The target is a phage tail protein from Enterobacteriaceae, or possibly one domain of it: MGAFGLGREITESVPLNTMSESYPSSFIWSVEDASYMGVSGSQSITSIVIARGGRPTRIHQIYTLGRTFFSYRTPTGWLYQEAYTTGNTTKASDGTLKAASPVARIVTSRDACQRADVAEDGFSWCGCGTANTEAEGITLSRLDVGIYVLAGSAGLASEGWQLLPPMDPGGMGELGVVEAEQTESGGLTIRLFKQKYILSGEGEIIKTKGEPMDVPANSWIDVRLDMPDDSLFNQRMSQEPQR

The starting design is a helical minibinder of 68 residues: SEEERRELLRRMRRDYRAFKREKREARRRGEFDPAKAFFKMRAFFAEIYPNLPPEGLELLKKLFREFR

Predicted complex (target, then binder):
Amino acid sequence: MGAFGLGREITESVPLNTMSESYPSSFIWSVEDASYMGVSGSQSITSIVIARGGRPTRIHQIYTLGRTFFSYRTPTGWLYQEAYTTGNTTKASDGTLKAASPVARIVTSRDACQRADVAEDGFSWCGCGTANTEAEGITLSRLDVGIYVLAGSAGLASEGWQLLPPMDPGGMGELGVVEAEQTESGGLTIRLFKQKYILSGEGEIIKTKGEPMDVPANSWIDVRLDMPDDSLFNQRMSQEPQR
Amino acid sequence: SEEERRELLRRMRRDYRAFKREKREARRRGEFDPAKAFFKMRAFFAEIYPNLPPEGLELLKKLFREFR
């Protein structure tokens, strides 16, 4: 038989964050609150421990989430870093991997949407739309024609782009006018209107809001979000970068 | 800084040109789906370029209008 835990199923939880710097090299399993590595709540974690003269290193897998972490011992405790994988990155055109920002895609309903690609590339359904991994935990519901409610975020992103209207994928431009209203608690109401053109008193054509409209079947609204500090992604992003 | 903004804009233009090249190659292969190509490009920029200065936001809007 191999050393402790080697060559057999591991059934007894071993503490990770309080592990001694002298803990022997081993294969272990742990069930504990994983907030110290930026993952909310109790998690089931398998790990490899590599002992080395008071400076051990470890490799962790949260196998129920498919997330991978490295950790190492410092004088003040364990420091954790999440690996970039295909599950939490998008490949740029030059082949580099980049973390994505939190985004929601709004459609009228799952059944009304003709775009299968609305739920591709890391986006999963969460009501009348989809969200990427960075926005995990939000919900989307349709309140009325052209009125959509997004819950679970901290609101619209504070900088950069916030809203993209549904656009014609053949390049004919925007298919409506989109607005958002944010509450103090971060709840969002997204409103979509038809484009309307009126003639000004000076003879100019002015684009304005028309009647409410639902998202066209061949397009979607993009919303960029801030997520709560306690979201899984923001906790991971709040770890000090190794810079 | 001004240099950081210039580098950001150059990266955005480079990525955009790659999507246009991919679109041309897909057309050549007979696999052309203009709606999918547009939304693939839009999705990439929406996710990867989150903190755009005003110059970056204007470039983004221009690139979306010009994608053919």
């Amino acid at each position: 038989m191999g050393a402790f835990g080697l060559g057999r199923e591991i059934t007894e939880s071993v503490p990770l964050n309080t592990m001694s710097e002298s803990y022997p090299s081993s294969f272990i399993w742990s069930v504990e609150d994983a907030s110290y590595m930026g993952v909310s709540g109790s998690q089931s974690i398998t790990s490899i421990v590599i002992a080395r003269g008071g400076r051990p290193t470890r490799i962790h897998q949260i196998y129920t989430l498919g997330r991978t972490f490295f950790s190492y011992r410092t004088p003040t405790g364990w420091l954790y870093q999440e690996a970039y994988t295909t599950g939490n990155t998008t490949k740029a055109s030059d082949g580099t991997l980049k973390a994505a920002s939190p985004v929601a895609r709004i459609v009228t309903s799952r059944d009304a949407c003709q775009r299968a690609d609305v739920a591709e590339d890391g986006f999963s359904w969460c009501g009348c739309g989809t969200a990427n991994t960075e926005a995990e935990g939000i919900t989307l519901s349709r309140l009325d024609v052209g009125i959509y409610v997004l819950a679970g975020s901290a609101g619209l992103a504070s900088e950069g782009w916030q809203l993209l209207p549904p656009m014609d994928p053949g390049g004919m431009g925007e298919l409506g006018v989109v607005e958002a209203e944010q509450t103090e608690s971060g709840g969002l109401t997204i409103r979509l209107f038809k484009q309307k053109y009126i003639l000004s008193g000076e003879g100019e054509i002015i684009k304005t809001k028309g009647e409410p409209m639902d998202v066209p079947a061949n397009s979607w609204i993009d919303v960029r979000l801030d997520m709560p500090d306690d979201s899984l992604f923001n906790q991971r992003m709040s770890q000090e970068p190794q810079r | 800084s001004e240099e950081e903004r210039r580098e950001l804009l150059r990266r955005m233009r480079r990525d955009y040109r790659a999507f246009k090249r991919e679109k041309r190659e897909a057309r050549r292969r007979g696999e052309f789906d203009p709606a999918k190509a547009f939304f693939k490009m839009r999705a990439f920029f929406a996710e990867i370029y989150p903190n755009l200065p005003p110059e970056g936001l204007e470039l983004l809007k221009k690139l979306f209008r010009e994608f053919r």

The site is mostly loop, with some strand alongside. Here the target mixes nonpolar residues, such as Trp161, Leu164, Met167, Pro169 and Trp220, with charged ones, such as Arg105, Glu120, Glu174, Asp222 and Arg224. Every structure, and every verdict on whether binding rises, falls or holds, comes from computation rather than measurement. Each variant is made from the best design so far, the incumbent. At first that is the starting design, which cannot be placed on the target with any confidence.

The first swap, F45D, puts an aspartate in the binder's second helix. With the placement uncertain, we cannot say what Phe45 touches. Predicted binding with F45D worsens. The variant is no easier to place, so contacts offer no explanation, although aspartate is generally a poor helix former.

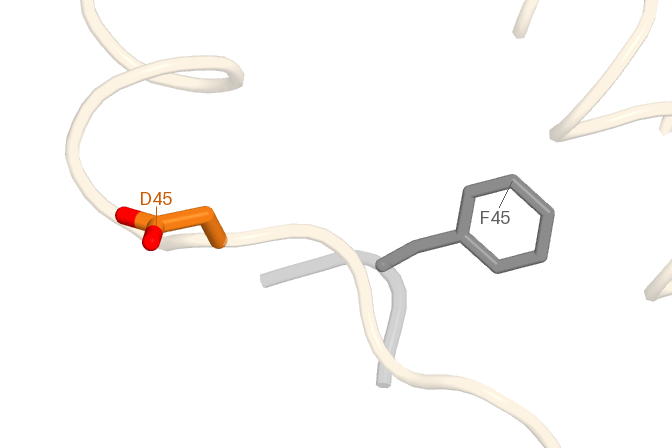
F45D, with the old side chain gray and the new one orange; target residues are blue in the close-ups, but none is near enough to appear here. These views use one predicted model apiece and draw its polar contacts as dashes; only those that persist from model to model count as bonds in the text.

R42V replaces a long, charged side chain on the same helix with a short, branched one. Arg42 has no partners we can trust in the starting model. The binder bearing R42V is predicted to engage the target less tightly than the incumbent does. Its position remains unresolved, and so does the cause.

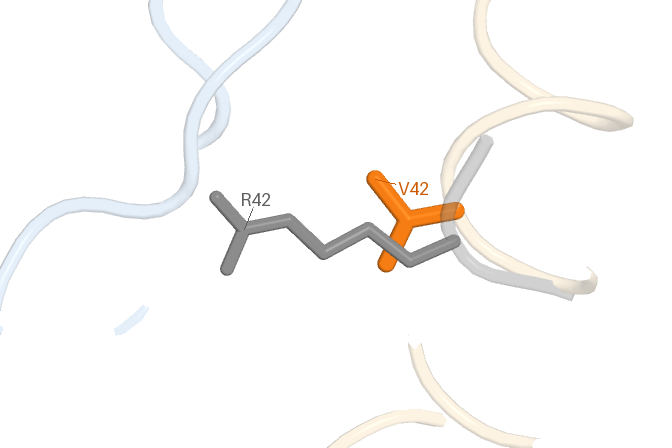
R42V, with the old binder laid onto the new pose and no target residue close enough to draw.

F38V trades an aromatic ring in the second helix for valine, again with no dependable contacts for the old residue. Versus the incumbent, F38V is expected to bind worse. It also lacks a settled position. Lost nonpolar surface or valine's low helix propensity could be responsible, but both are guesses.

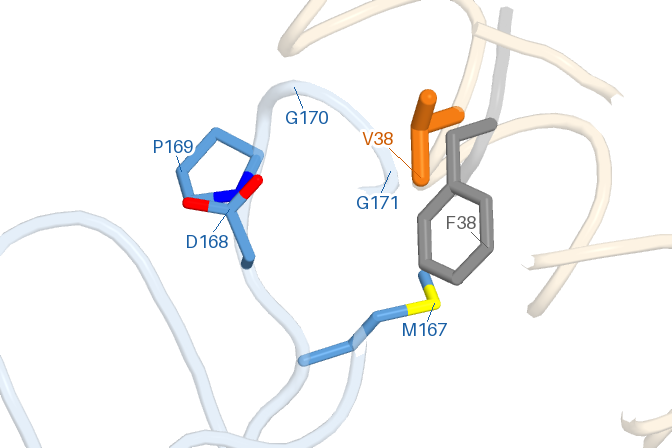
F38V beside the target stretch from Met167 to Gly171.

I48A trims an isoleucine at the end of the second helix, whose contacts are likewise unknown. Following I48A, the binder is predicted to bind more strongly, and this variant becomes the incumbent. There is now an interpretable complex, in which Ala48 rests against the target's Lys98. Perhaps the smaller side chain lets the helix settle onto the target.

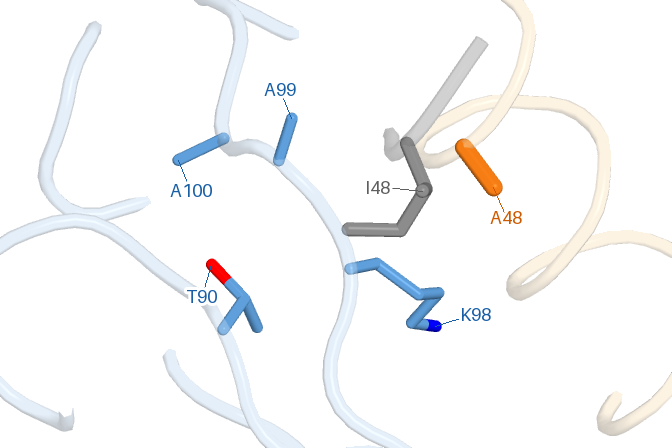
I48A with the target's Thr90, Lys98, Ala99 and Ala100.

On this background, A43R places an arginine in the second helix, where Ala43 just grazes the target's Arg105. Owing to A43R, the modelled complex weakens. Arg43 lies against the target's Phe123 but also close to Arg105, and the binder shifts. Its Ala18, Phe19 and Glu22 pick up contacts with the target's Tyr63, Thr64 and Ser44, while its backbone loses hydrogen bonds from Ala46 to Trp161 and from Pro50 to Trp161 and Arg224. Repulsion between the arginines probably contributes, and the new contacts apparently do not repay the losses.

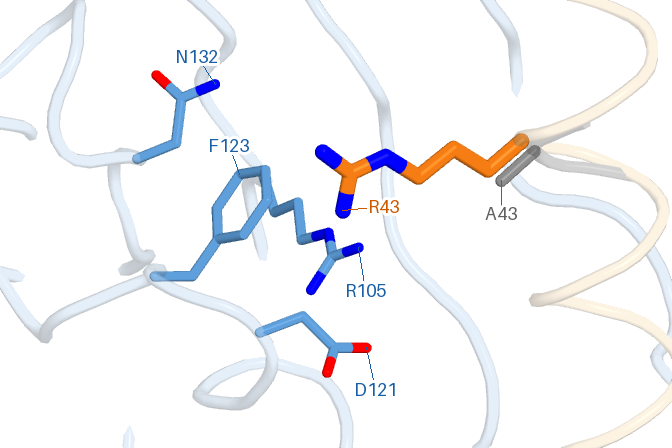
A43R with the target's Arg105, Asp121, Phe123 and Asn132, the old binder laid onto the new pose.

Y49F removes the hydroxyl from Tyr49, which sits in the loop after the binder's second helix and only brushes the target's Trp161. Assessed for binding, this variant is predicted to be far weaker than the incumbent. It no longer docks convincingly. So light a contact does not explain so large a loss, though the hydroxyl might help shape the binder's own loop.

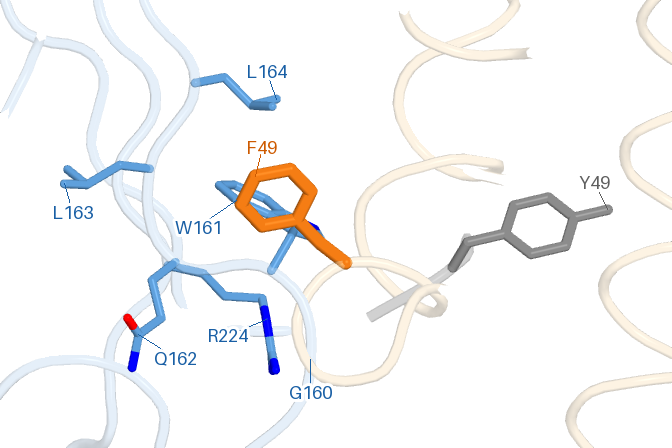
Y49F laid onto the incumbent's pose, near the target's Gly160 to Leu164 and Arg224.

K40H changes a lysine in the second helix that has no consistent partner on the target. Computed binding with K40H worsens sharply. The binder's placement becomes uncertain, and no lost contact of Lys40 accounts for that. Its charge or its greater helix propensity may matter.

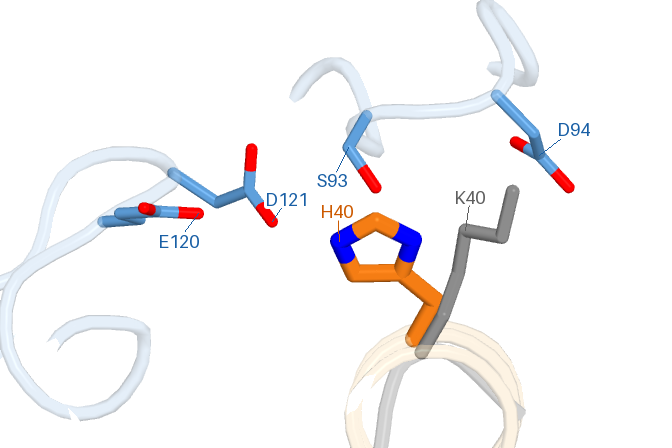
K40H laid onto the incumbent's pose, near the target's Ser93, Asp94, Glu120 and Asp121.

A35L enlarges a residue early in the second helix, where the alanine methyl sits against the target's Pro169. The binder bearing A35L is expected to engage the target far less tightly than the incumbent does. No reliable complex remains. I suspect that the helix passes too close to this target loop to leave room for leucine.

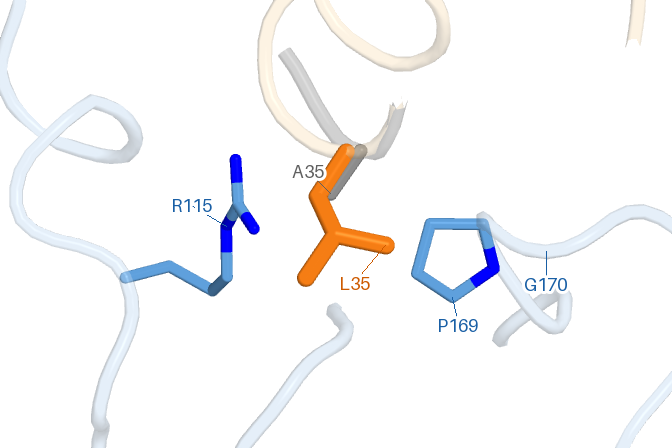
A35L with the target's Arg115, Pro169 and Gly170.

In the binder's third helix, F64Q puts a polar amide where Phe64 lies against the target's Leu164 and Met167. Versus the incumbent, F64Q is predicted to bind much worse. The model no longer settles on an arrangement. Those target side chains offer little hydrogen bonding, so glutamine would probably give up water for little return.

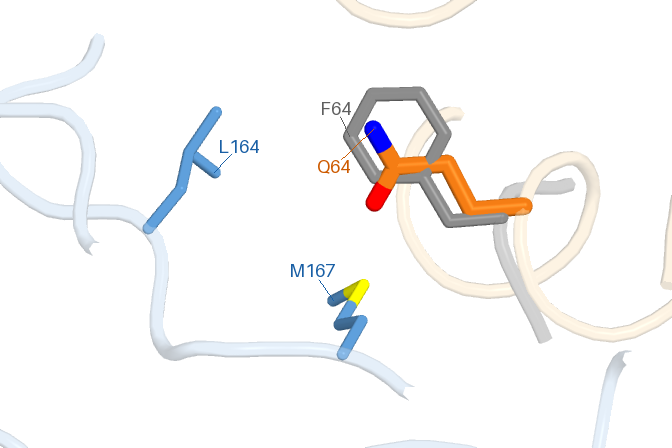
F64Q laid onto the incumbent's pose, beside the target's Leu164 and Met167.

Y49Q returns to the binder's loop tyrosine and its glancing contact with the target's Trp161, this time removing the ring but keeping a polar tip. Following Y49Q, modelled binding is far weaker. The docking is again unreliable. Since neither phenylalanine nor glutamine substitutes, the position may need ring and hydroxyl together, for reasons the contacts do not reveal.

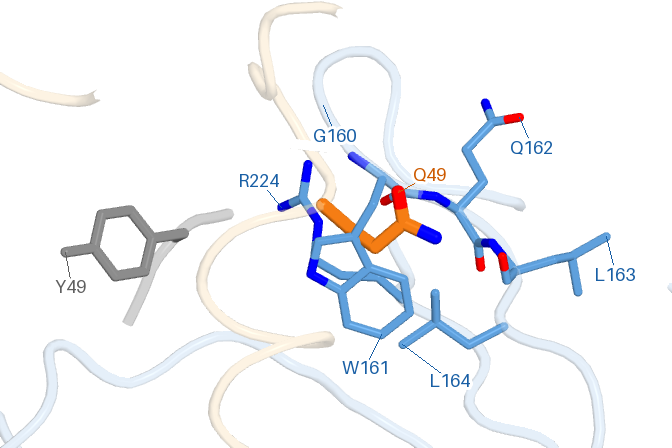
Y49Q laid onto the incumbent's pose, near the target's Gly160 to Leu164 and Arg224.

K36Y introduces a neutral aromatic residue in the second helix, where Lys36 forms a salt bridge with the target's Glu120. Owing to K36Y, the predicted complex weakens greatly. The binder loses its defined position. Tyrosine cannot replace the charge pair, which plausibly tethers this end of the helix.

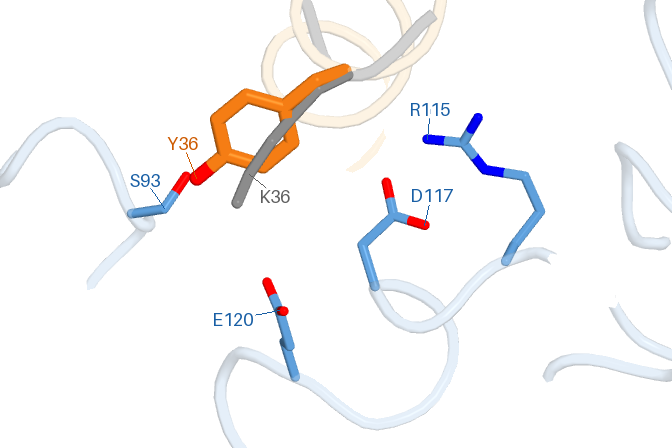
K36Y laid onto the incumbent's pose, with the target's Ser93, Arg115, Asp117 and Glu120.

P50Y alters the loop after the binder's second helix. The backbone of Pro50 hydrogen-bonds to the backbone of the target's Trp161 and to Arg224, against which the proline also rests. When its binding is computed, the P50Y variant falls far below the incumbent. It has no trustworthy placement. Proline restricts backbone geometry, so it likely holds the loop ready for those hydrogen bonds, and tyrosine may also be too bulky.

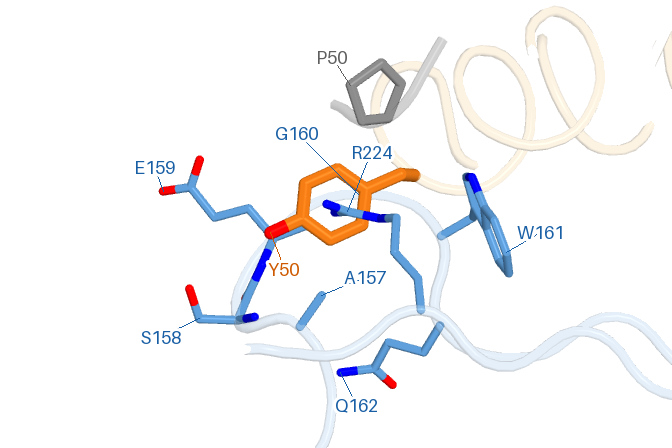
P50Y laid onto the incumbent's pose, with the target's Ala157 to Gln162 and Arg224.

F38R puts a charge in place of the binder's Phe38, which in the incumbent covers the target's Met167 and Pro169. Predicted binding with F38R worsens severely. The complex becomes ill defined. Together with the earlier valine, this suggests that the patch wants a side chain both large and nonpolar.

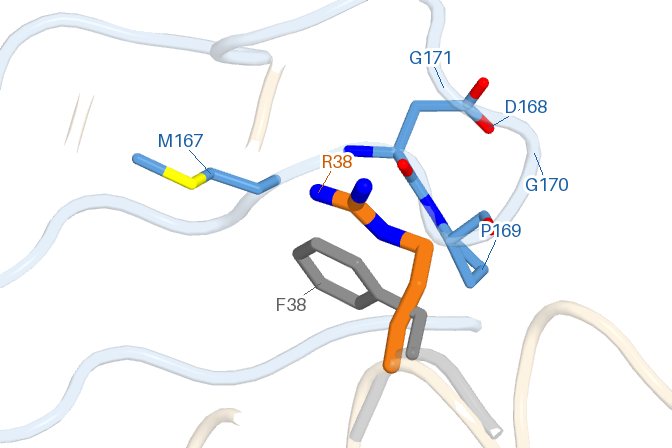
F38R laid onto the incumbent's pose, beside the target's Met167 to Gly171.

R42F revisits the binder's Arg42. In the incumbent it hydrogen-bonds to the target backbone at Leu164, Pro165 and Trp220, leans on Leu164 and forms a salt bridge with Asp222. The binder bearing R42F is predicted to engage the target much less tightly. It cannot be placed reliably. Phenylalanine, like valine before it, has neither charge nor side-chain hydrogen-bond donors, which probably explains the loss.

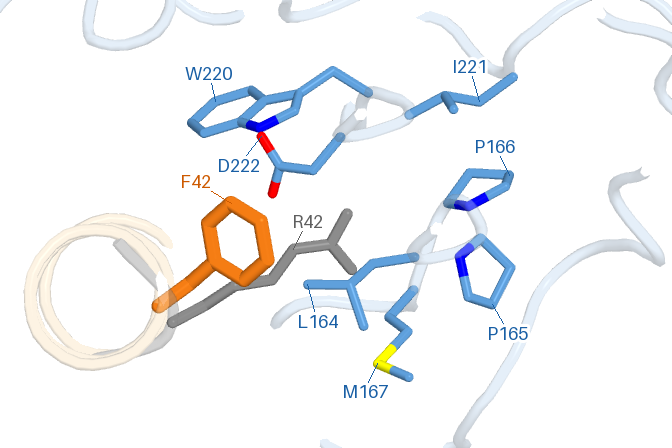
R42F laid onto the incumbent's pose, among the target's Leu164 to Met167 and Trp220 to Asp222.

F64M exchanges the third-helix ring that contacts the target's Leu164 and Met167 for a thioether chain. Versus the incumbent, F64M is predicted to bind far better, and it is carried forward with I48A. Met64 nestles against Met167. It gains no new partner, so the contacts alone do not explain the size of the effect. Given the glutamine result, the position seems to need nonpolar character, and flexible methionine may fit more comfortably than a rigid ring.

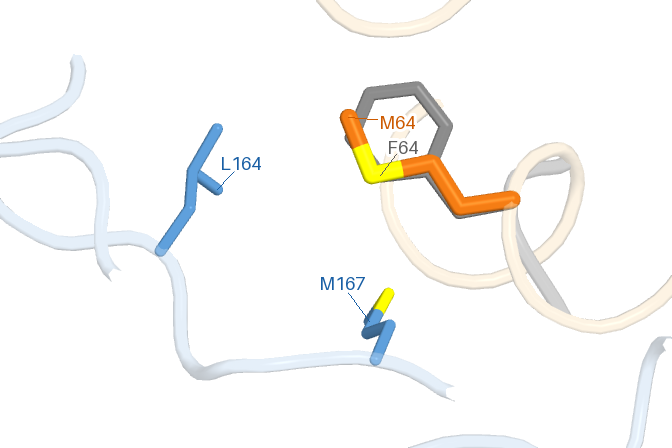
F64M beside the target's Leu164 and Met167.

A46L adds bulk late in the second helix, where Ala46 touches the target's Trp161 and hydrogen-bonds to it through the binder's backbone. Following A46L, the binder is expected to bind more strongly, and the swap joins I48A and F64M in the incumbent. Leu46 keeps those interactions and also reaches the target's Leu164 and Asp222, while the binder's Arg42 gives up its hydrogen bond to the Leu164 backbone. Leucine seems to fill spare room, with the added packing outweighing that loss.

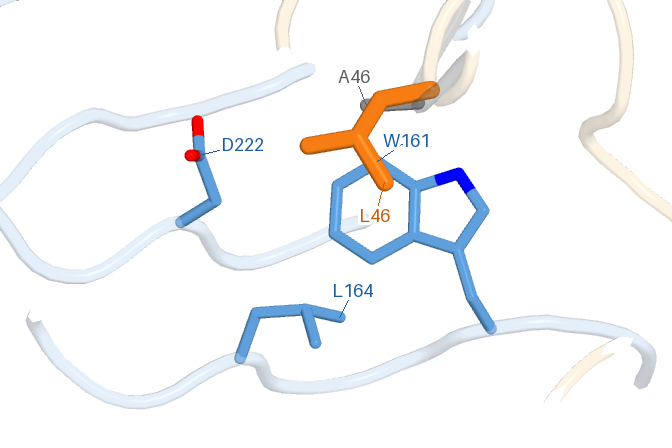
A46L with the target's Trp161, Leu164 and Asp222.

R65L puts leucine in the third helix, where Arg65 forms a salt bridge with the target's Glu174. With R65L, the modelled complex stays about as strong as before, so the incumbent keeps its arginine. Leu65 lies against the target's Gly173, and the binder's Arg42 gains packing against Leu164. These contacts may offset the salt bridge, or the bridge may contribute little.

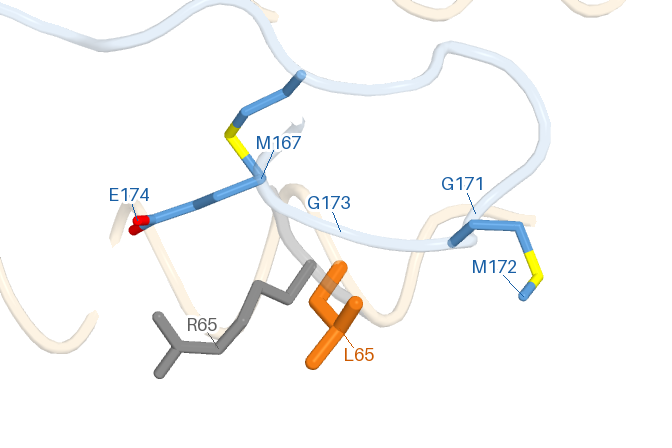
R65L with the target's Met167 and Gly171 to Glu174.

The best design carries A46L, I48A and F64M, has a confidently modelled interface, and is predicted to bind far better than the start: SEEERRELLRRMRRDYRAFKREKREARRRGEFDPAKAFFKMRAFFLEAYPNLPPEGLELLKKLMREFR

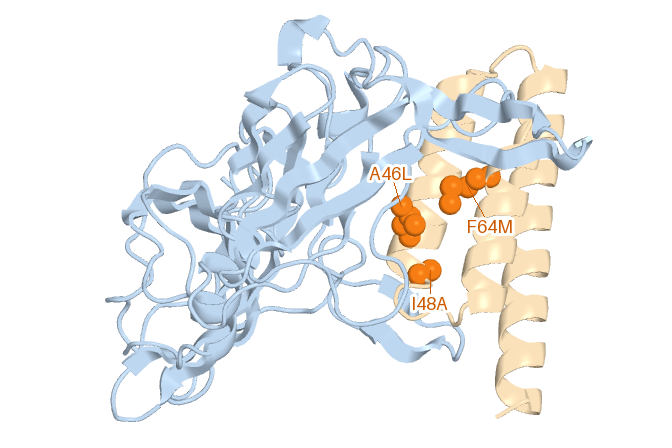
The final complex, with the target pale blue, the binder pale orange and the side chains from A46L, I48A and F64M as orange spheres.

The predictions favor a binder whose second helix and following loop carry most of the interface, supported by the third helix. For nonpolar packing, they prefer a large hydrophobic residue such as Phe38 over the target's Met167 and Pro169, Leu46 against Trp161 and Leu164, and a flexible Met64, which touches both Leu164 and Met167 in the final model. The binder's Phe39, Glu47 and Lys61 also contact the target, but their preferences are untested. Size has to be judged locally, since alanine is preferred to leucine at position 35 and to isoleucine at 48.

For polar contacts, they favor the binder's Arg42 reaching the target backbone and Asp222, Lys36 paired with the target's Glu120, and Pro50 presenting its backbone to the target's Trp161 and Arg224. The binder's Lys40, Phe45 and Tyr49 are best kept although their roles are unclear, while position 65 accepts arginine or leucine. The changes to avoid are polar or charged side chains at 38 and 64, bulk at 35, a positive charge at 43 beside the target's Arg105, and swaps that give up the polar anchors at 36, 42 and 50.